The starting design was a nanobody modelled against the Bacillota RNA-binding protein SAMN04488025_12223, or possibly one domain of it. All structures and binding effects described here were computed, and none was measured.

Target sequence: MSYEKVKEAKSLLIGTKQTKKAIEQGKVQEVVVAQDADQHVISPVISMCRNRGIAVTYVDSMKELGKACGIEVGAATAAILKE

Starting nanobody: EVQLVESGGRLVRTGGSLRLSCAASGRLYVNYLVGWFRQAPGKEREVVAAIFNDDDSTWHADFVKGRFTISRDNAKNTVYLQMNSLKPEDTAVYYCAAIPLYITDRKMYRYWGQGTQVTVSS

Predicted complex (target, then binder):
Amino acid sequence: MSYEKVKEAKSLLIGTKQTKKAIEQGKVQEVVVAQDADQHVISPVISMCRNRGIAVTYVDSMKELGKACGIEVGAATAAILKE
Amino acid sequence: EVQLVESGGRLVRTGGSLRLSCAASGRLYVNYLVGWFRQAPGKEREVVAAIFNDDDSTWHADFVKGRFTISRDNAKNTVYLQMNSLKPEDTAVYYCAAIPLYITDRKMYRYWGQGTQVTVSS
């Protein structure tokens, strides 16, 4: 699994509530999801992505995803936004 | 622009409690997290706790779980750190920071406060 998509992204949105809103608005190209996150937190985001044909990439660690985003705390999801 | 001002640091005894405040000038938007960090002399700065602006979810470092609680008062534009059961190893300068959750440049600036000294005596 590669955190490189997050590290290379020009525009990121972090936080599941903001990610869901951006998905509904058609602003999201791809979502990266940490597999060790609470399934209750990530399942709605995954479902929204699948229903809309948005790519989902799985990574293994909230800690490492947060680090890749540059926020120093764990992140359950990171949305890569359309340009 | 957001400016952050910490307050509430002082000398307290082991086992004591203290509440730190981080007041923001300007608006903390839903696209920021606010975190508390600390730095003891000769040590690297470390994250203590964070609160996400969009859903008020919180994160606490393992070394403070059960003792410290981050919270927010949106009416006052202020984030708090309630510190209970204080130990001498909690002695440090405590900083608050606002960290963007909408990142449009990999070098996005973080907004830091000036720090407030917390000293826990034996």
């Amino acid at each position: 699994m590669s955190y490189e998509k997050v590290k290379e992204a020009k525009s990121l949105l972090i936080g599941t509530k903001q990610t869901k809103k951006a998905i509904e608005q058609g602003k999201v190209q791809e979502v990266v999801v940490a597999q060790d996150a609470d399934q209750h937190v990530i399942s709605p985001v995954i479902s929204m992505c699948r229903n809309r044909g948005i790519a989902v990439t799985y990574v293994d660690s909230m800690k490492e995803l947060g680090k890749a985003c540059g926020i120093e705390v764990g992140a359950a999801t990171a949305a890569i936004l359309k340009e | 622009e957001v400016q952050l001002v910490e307050s509430g640091g002082r000398l307290v005894r082991t086992g004591g409690s203290l509440r730190l405040s981080c007041a923001a000038s300007g608006r903390l938007y839903v696209n920021y997290l606010v975190g508390w960090f600390r730095q003891a002399p000769g040590k690297e700065r470390e994250v203590v706790a964070a609160i996400f602006n969009d859903d008020d979810s919180t994160w606490h470092a393992d070394f403070v779980k059960g003792r410290f609680t981050i919270s927010r008062d949106n009416a006052k534009n202020t984030v708090y750190l309630q510190m209970n059961s204080l130990k001498p190893e909690d002695t440090a300068v405590y900083y608050c920071a606002a960290i963007p959750l909408y990142i449009t440049d990999r070098k996005m600036y973080r907004y830091w406060g000036q720090g407030t000294q917390v000293t826990v005596s034996s």

Numbering is sequential along each chain, with no antibody scheme, and residues belong to the nanobody unless marked as the target's.

CDR3 lay along a target strand, with Leu101 and Ile103 making backbone hydrogen bonds to target Ile14 and Leu12, and Tyr102 resting on target Leu13 and Leu81. Leu33, Phe37, Phe52, Trp59, Ile99 and Arg110 gathered around the target's Gly70–Val73 loop, while Asp54 met target Gln18. Each mutant was built on and compared with the best design so far, called the template.

## Mutant 1: Asp54→Gly/Arg110→His

Asp54 in CDR2 touched target Gln18, while Arg110 in CDR3 formed a salt bridge with target Glu72 and a hydrogen bond to the target's Gly70 backbone. The predicted effect was negative. No reliable placement emerged, so losing the arginine's polar contacts and loosening CDR2 are only possible explanations.

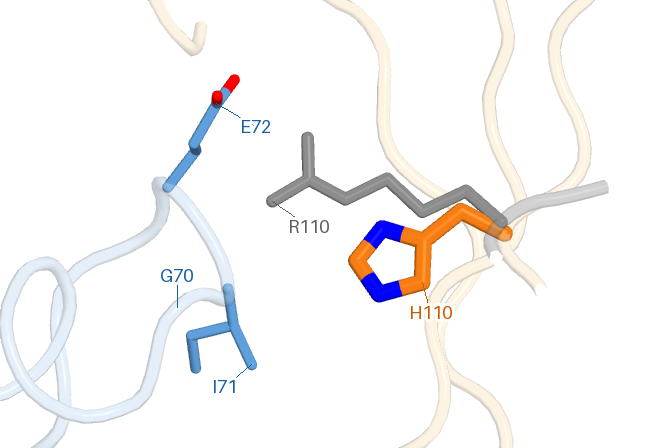
Arg110→His beside target Gly70, Ile71 and Glu72, with the old side chain gray, the new one orange and target residues blue. Here and below, any dashes link polar atoms that lie close in one sampled model; the description keeps to bonds found in a majority of the models.

## Mutant 2: Phe52→Asn/Asp105→Trp

Phe52 in CDR2 rested on target Val73, and Asp105 in CDR3 grazed target Lys10. The pair was predicted to be neutral and was not kept. Asn52 lost the valine contact, while Trp105 lay against target Lys10 and made a backbone hydrogen bond with it. Gain and loss may have cancelled.

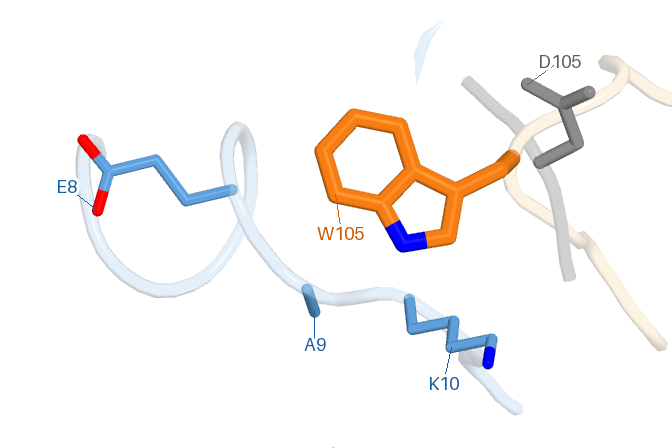
Asp105→Trp with target Glu8, Ala9 and Lys10.

## Mutant 3: Phe52→Tyr/Arg106→Tyr

Phe52, on target Val73, was replaced along with CDR3's Arg106, which brushed target Lys7 and Ala9. Predicted affinity hardly moved, and the template stayed. Tyr52 met target Gly15 and hydrogen-bonded to the target's Gly74 backbone, perhaps an even trade for the valine contact. Tyr106 found no lasting partner.

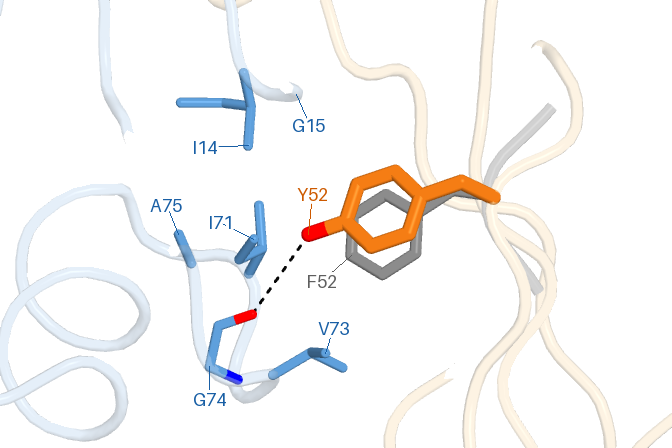
Phe52→Tyr among target Gly15, Val73 and Gly74.

## Mutant 4: Asp54→Ser/Arg106→Trp

Asp54 sat against target Gln18, and Arg106 only skimmed target Lys7 and Ala9. Replacing both was predicted to be deleterious. The complex could not be modelled with confidence, leaving no contacts to explain the loss or assign it to either edit.

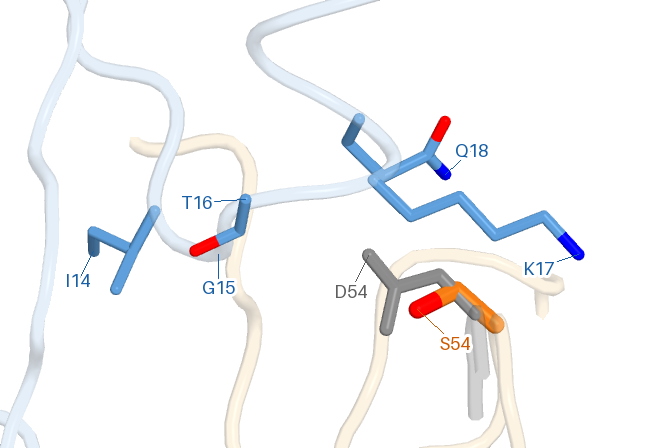
Asp54→Ser beside the target stretch from Ile14 to Gln18.

## Mutant 5: Val30→Asp

Val30 in CDR1 made marginal contact with target Gln18. The edit left predicted affinity about the same and was set aside. Asp30 touched the glutamine just as lightly, suggesting that this peripheral spot could accommodate a negative charge.

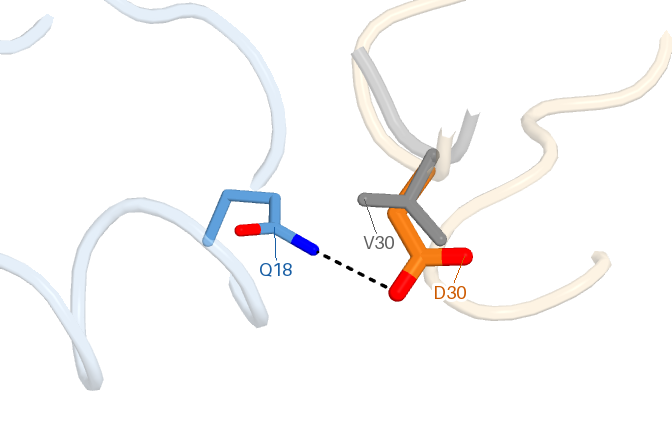
Val30→Asp next to target Gln18.

## Mutant 6: Ile99→Met/Tyr102→Leu

In CDR3, Ile99 leaned on target Ile71, and Tyr102 covered target Leu13 and Leu81. Predicted affinity was higher, and this mutant became the template.

Met99 kept the isoleucine contact, while Leu102 only brushed the target strands. Elsewhere, Phe52 reached target Ile14 and Asp54 bonded to the target's Lys17 backbone, although Arg110 lost its salt bridge and backbone bond. A flexible methionine and a smaller leucine may have let the loops settle differently, but neither edit was tested alone.

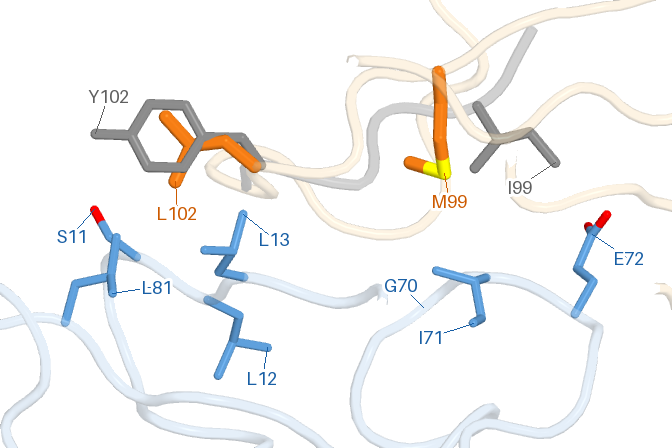
Ile99→Met/Tyr102→Leu with target Leu13, Ile71, Leu81 and their neighbours.

## Mutant 7: Phe52→Arg

Phe52 now lay against both Ile14 and Val73 of the target. The predicted effect was strongly negative. Arg52 hydrogen-bonded to the target's Ile14 backbone but gave up both nonpolar contacts, and Asp54 lost its hold on target Gly15 and Lys17. In this template, the new bond apparently did not repay the lost packing.

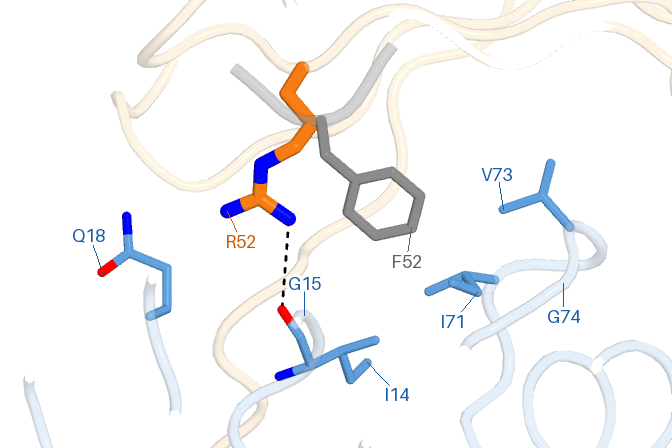
Phe52→Arg among target Ile14, Gly15, Gln18 and Val73.

## Mutant 8: Asn31→His

Asn31 in CDR1 just reached target Gln18. This edit was predicted to be neutral, so the template was unchanged. His31 remained equally peripheral, which probably explains the result. Asp55 gained contact with target Lys17 and Arg110 regained its salt bridge to target Glu72, without evident benefit.

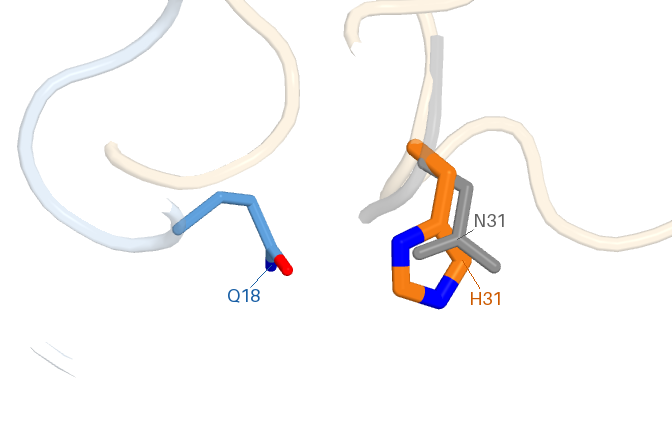
Asn31→His next to target Gln18.

## Mutant 9: Pro100→Asp/Thr104→Arg

Within CDR3, Pro100 had no stable target contact, and Thr104 grazed target Lys10 and Ser11. The pair was predicted to be beneficial, and both edits were carried forward.

Neither new side chain engaged the target more than its predecessor. Instead, Val30, Val47 and Leu102 settled onto target Gln18, Glu72 and Leu13 respectively, while some contacts lapsed, including that of Phe52 with target Ile14. The benefit was probably indirect, perhaps through a change in CDR3's shape.

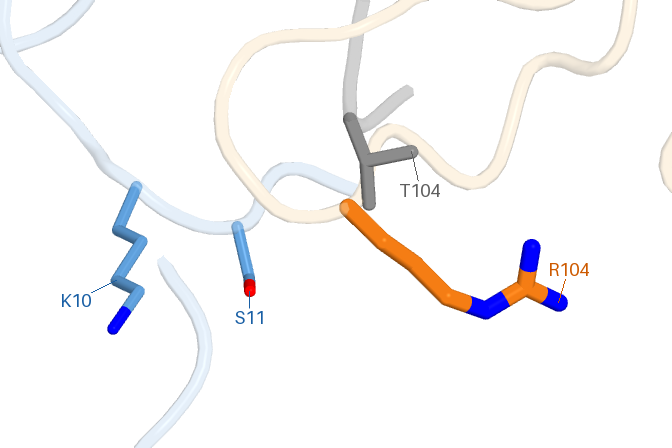
Thr104→Arg beside target Lys10 and Ser11.

## Mutant 10: Val30→Lys/Leu101→Ile

Val30 rested on target Gln18, while Leu101 held target Ile14 through packing and a backbone hydrogen bond. Predicted affinity came out far lower. Ile101 preserved both interactions, but Lys30 scarcely reached the glutamine. Asp105 also lost a salt bridge to target Lys10, and Arg106 a bond to the target's Glu8 backbone. Either the added charge or branching close to the CDR3 backbone could have disturbed the fit.

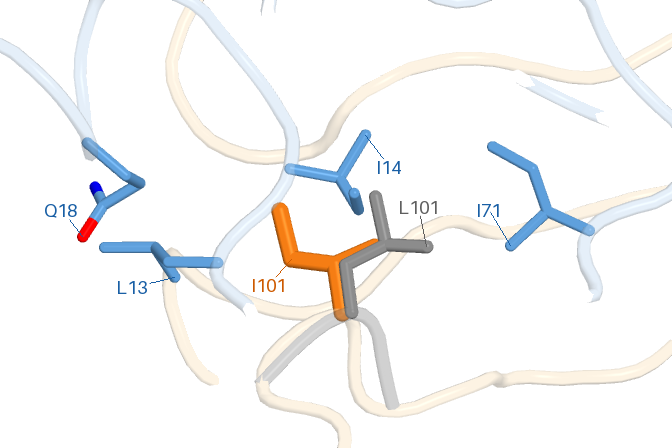
Leu101→Ile among target Leu13, Ile14, Gln18 and Ile71.

## Mutant 11: Arg104→Thr

This edit restored the original threonine where Arg104 lightly touched target Lys10 and Ser11. The predicted effect was negligible, and the template retained arginine. Thr104 made the same faint contacts. Since the arginine was dispensable, Pro100→Asp probably supplied the gain in mutant 9, possibly by releasing proline's constraint on the backbone.

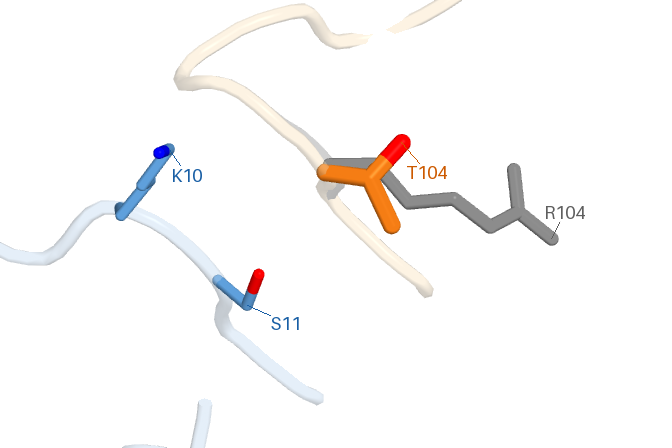
Arg104→Thr beside target Lys10 and Ser11.

## Mutant 12: Leu102→Arg

Leu102 lay against Leu13 on the target strand. Its replacement was predicted to be strongly deleterious. Arg102 kept only a glancing contact there, and Asp105 and Arg106 lost their polar links to target Lys10 and Glu8. New bonds from Asp54 to the target backbone did not compensate. This nonpolar patch had accepted tyrosine and leucine, and likely suited a charged group poorly.

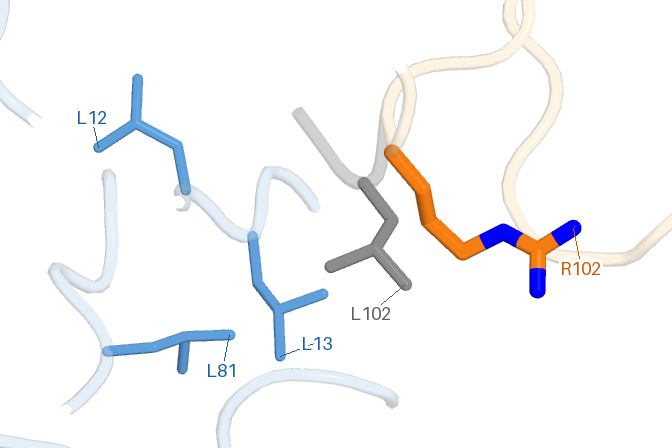
Leu102→Arg with target Leu12, Leu13 and Leu81.

## Mutant 13: Ile103→Met/Arg104→Glu

Ile103 gripped target Leu12 by side chain and backbone, while Arg104 skimmed target Lys10 and Ser11. This mutant had lower predicted affinity. Both new residues kept those contacts, but the neighbouring links from Asp105 and Arg106 to target Lys10 and Glu8 disappeared. Methionine's weaker preference for strands, or a second acid beside Asp105, may have unsettled the segment.

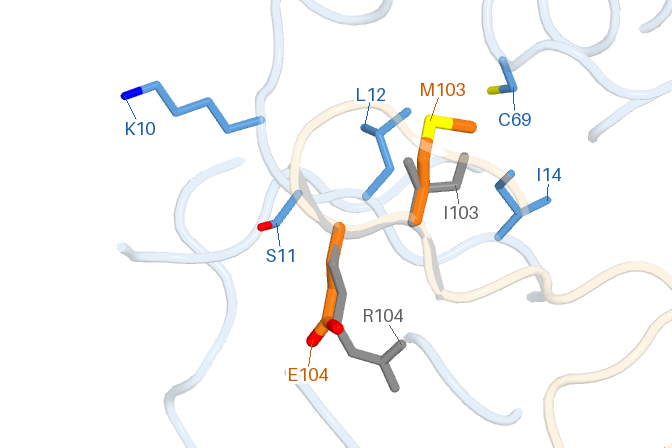
Ile103→Met/Arg104→Glu with target Lys10, Ser11, Leu12, Ile14 and Cys69.

## Mutant 14: Phe52→Arg

In the template that now carried Asp100 and Arg104, Phe52 touched target Val73 but no longer target Ile14. The predicted effect was positive, and Arg52 joined the template.

The nanobody shifted, letting Arg52 lie along target Val73 while hydrogen-bonding to the target's Gly74 backbone. Asn31 bonded to the target's Ile14 backbone and Leu33 met target Ile71 and Val73, while Phe37 and Asp54 lost contacts. Unlike in mutant 7, arginine supplied both packing and a polar bond. The intervening CDR3 edits presumably made this pose accessible.

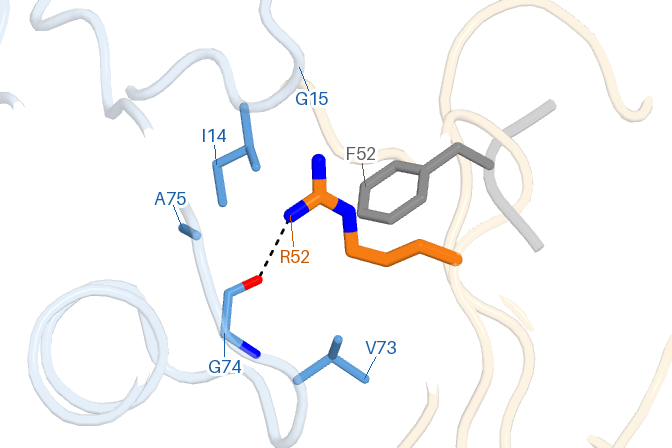
Phe52→Arg among target Ile14, Gly15, Val73, Gly74 and Ala75.

## Mutant 15: Asn31→Asp/Asp54→Tyr

Asn31 hydrogen-bonded to the target's Ile14 backbone, and Asp54 only grazed target Gly15. Predicted affinity was much lower, and no dependable pose was found. Aspartate lacks asparagine's hydrogen bond donor and tyrosine adds considerable bulk, but either explanation remains conjecture.

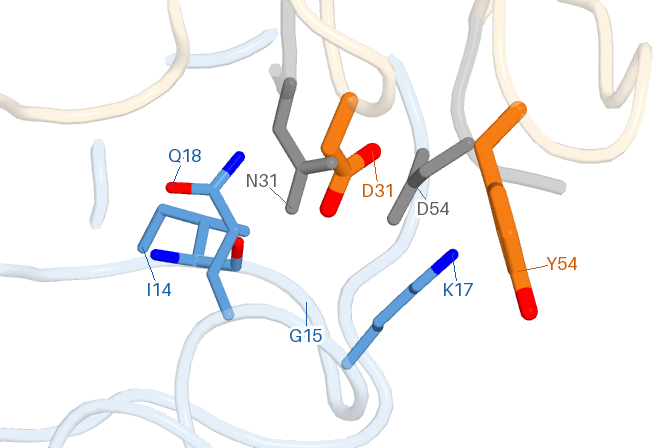
Asn31→Asp/Asp54→Tyr near target Ile14, Gly15, Lys17 and Gln18.

## Mutant 16: Asp54→Asn/Arg106→Lys

Asp54 brushed target Gly15, while Arg106 now bonded to the backbones of target Val6, Ala68 and Cys69. Together these edits had a large negative predicted effect. Asn54 made only light contacts, Lys106 held nothing steadily, and Asp105 lost its backbone bond to target Lys10. Lysine probably could not bridge carbonyls as arginine's broad guanidinium group did, although a contribution from Asn54 cannot be excluded.

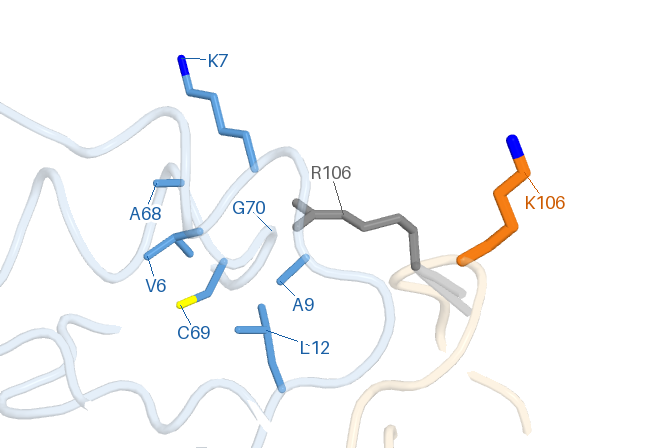
Arg106→Lys with target Val6, Ala68, Cys69 and nearby residues.

## The resulting design and the target's preferences

The best design overall was mutant 14, with far higher predicted affinity than the start and a confidently modelled interface. It carried Phe52→Arg/Ile99→Met/Pro100→Asp/Tyr102→Leu/Thr104→Arg.

Final nanobody: EVQLVESGGRLVRTGGSLRLSCAASGRLYVNYLVGWFRQAPGKEREVVAAIRNDDDSTWHADFVKGRFTISRDNAKNTVYLQMNSLKPEDTAVYYCAAMDLLIRDRKMYRYWGQGTQVTVSS

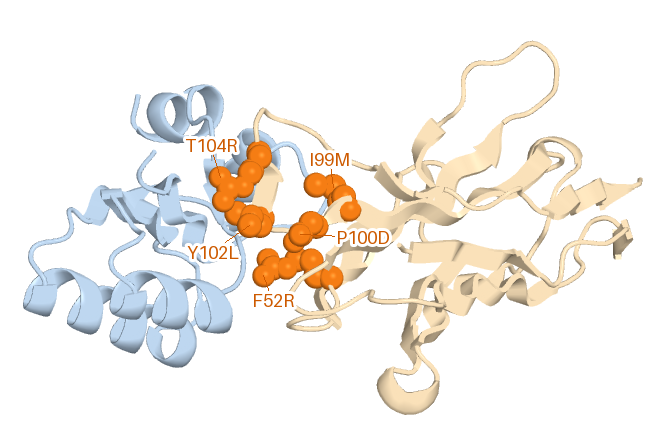
The final complex, with the target pale blue, the nanobody pale orange and side chains that differ from the start as orange spheres.

The predictions favored a CDR3 running along the target strand, with Leu101, Ile103 and Asp105 pairing backbones with target Ile14, Leu12 and Lys10. They favored a nonpolar residue at 102 against target Leu13, and arginine at 106 reaching the backbone of target Val6, Ala68 and Cys69. Aspartate appeared preferable to proline at 100, while 104 accepted threonine or arginine.

Around the target's Ile71–Gly74 loop, the preferred design offered nonpolar and aromatic surfaces from Leu33, Val47, Trp59, Met99 and Tyr109, with Asn31 bonding to the target's Ile14 backbone nearby. Arginine at 52 was favored only with the later CDR3, where it could both pack and hydrogen-bond.

The predictions argued most directly against arginine at 102. More tentatively, because these edits came in pairs, they discouraged replacing Asp54, reshaping Leu101 or Ile103, and swapping Asn31 or Arg106 for similar residues once they held the target backbone.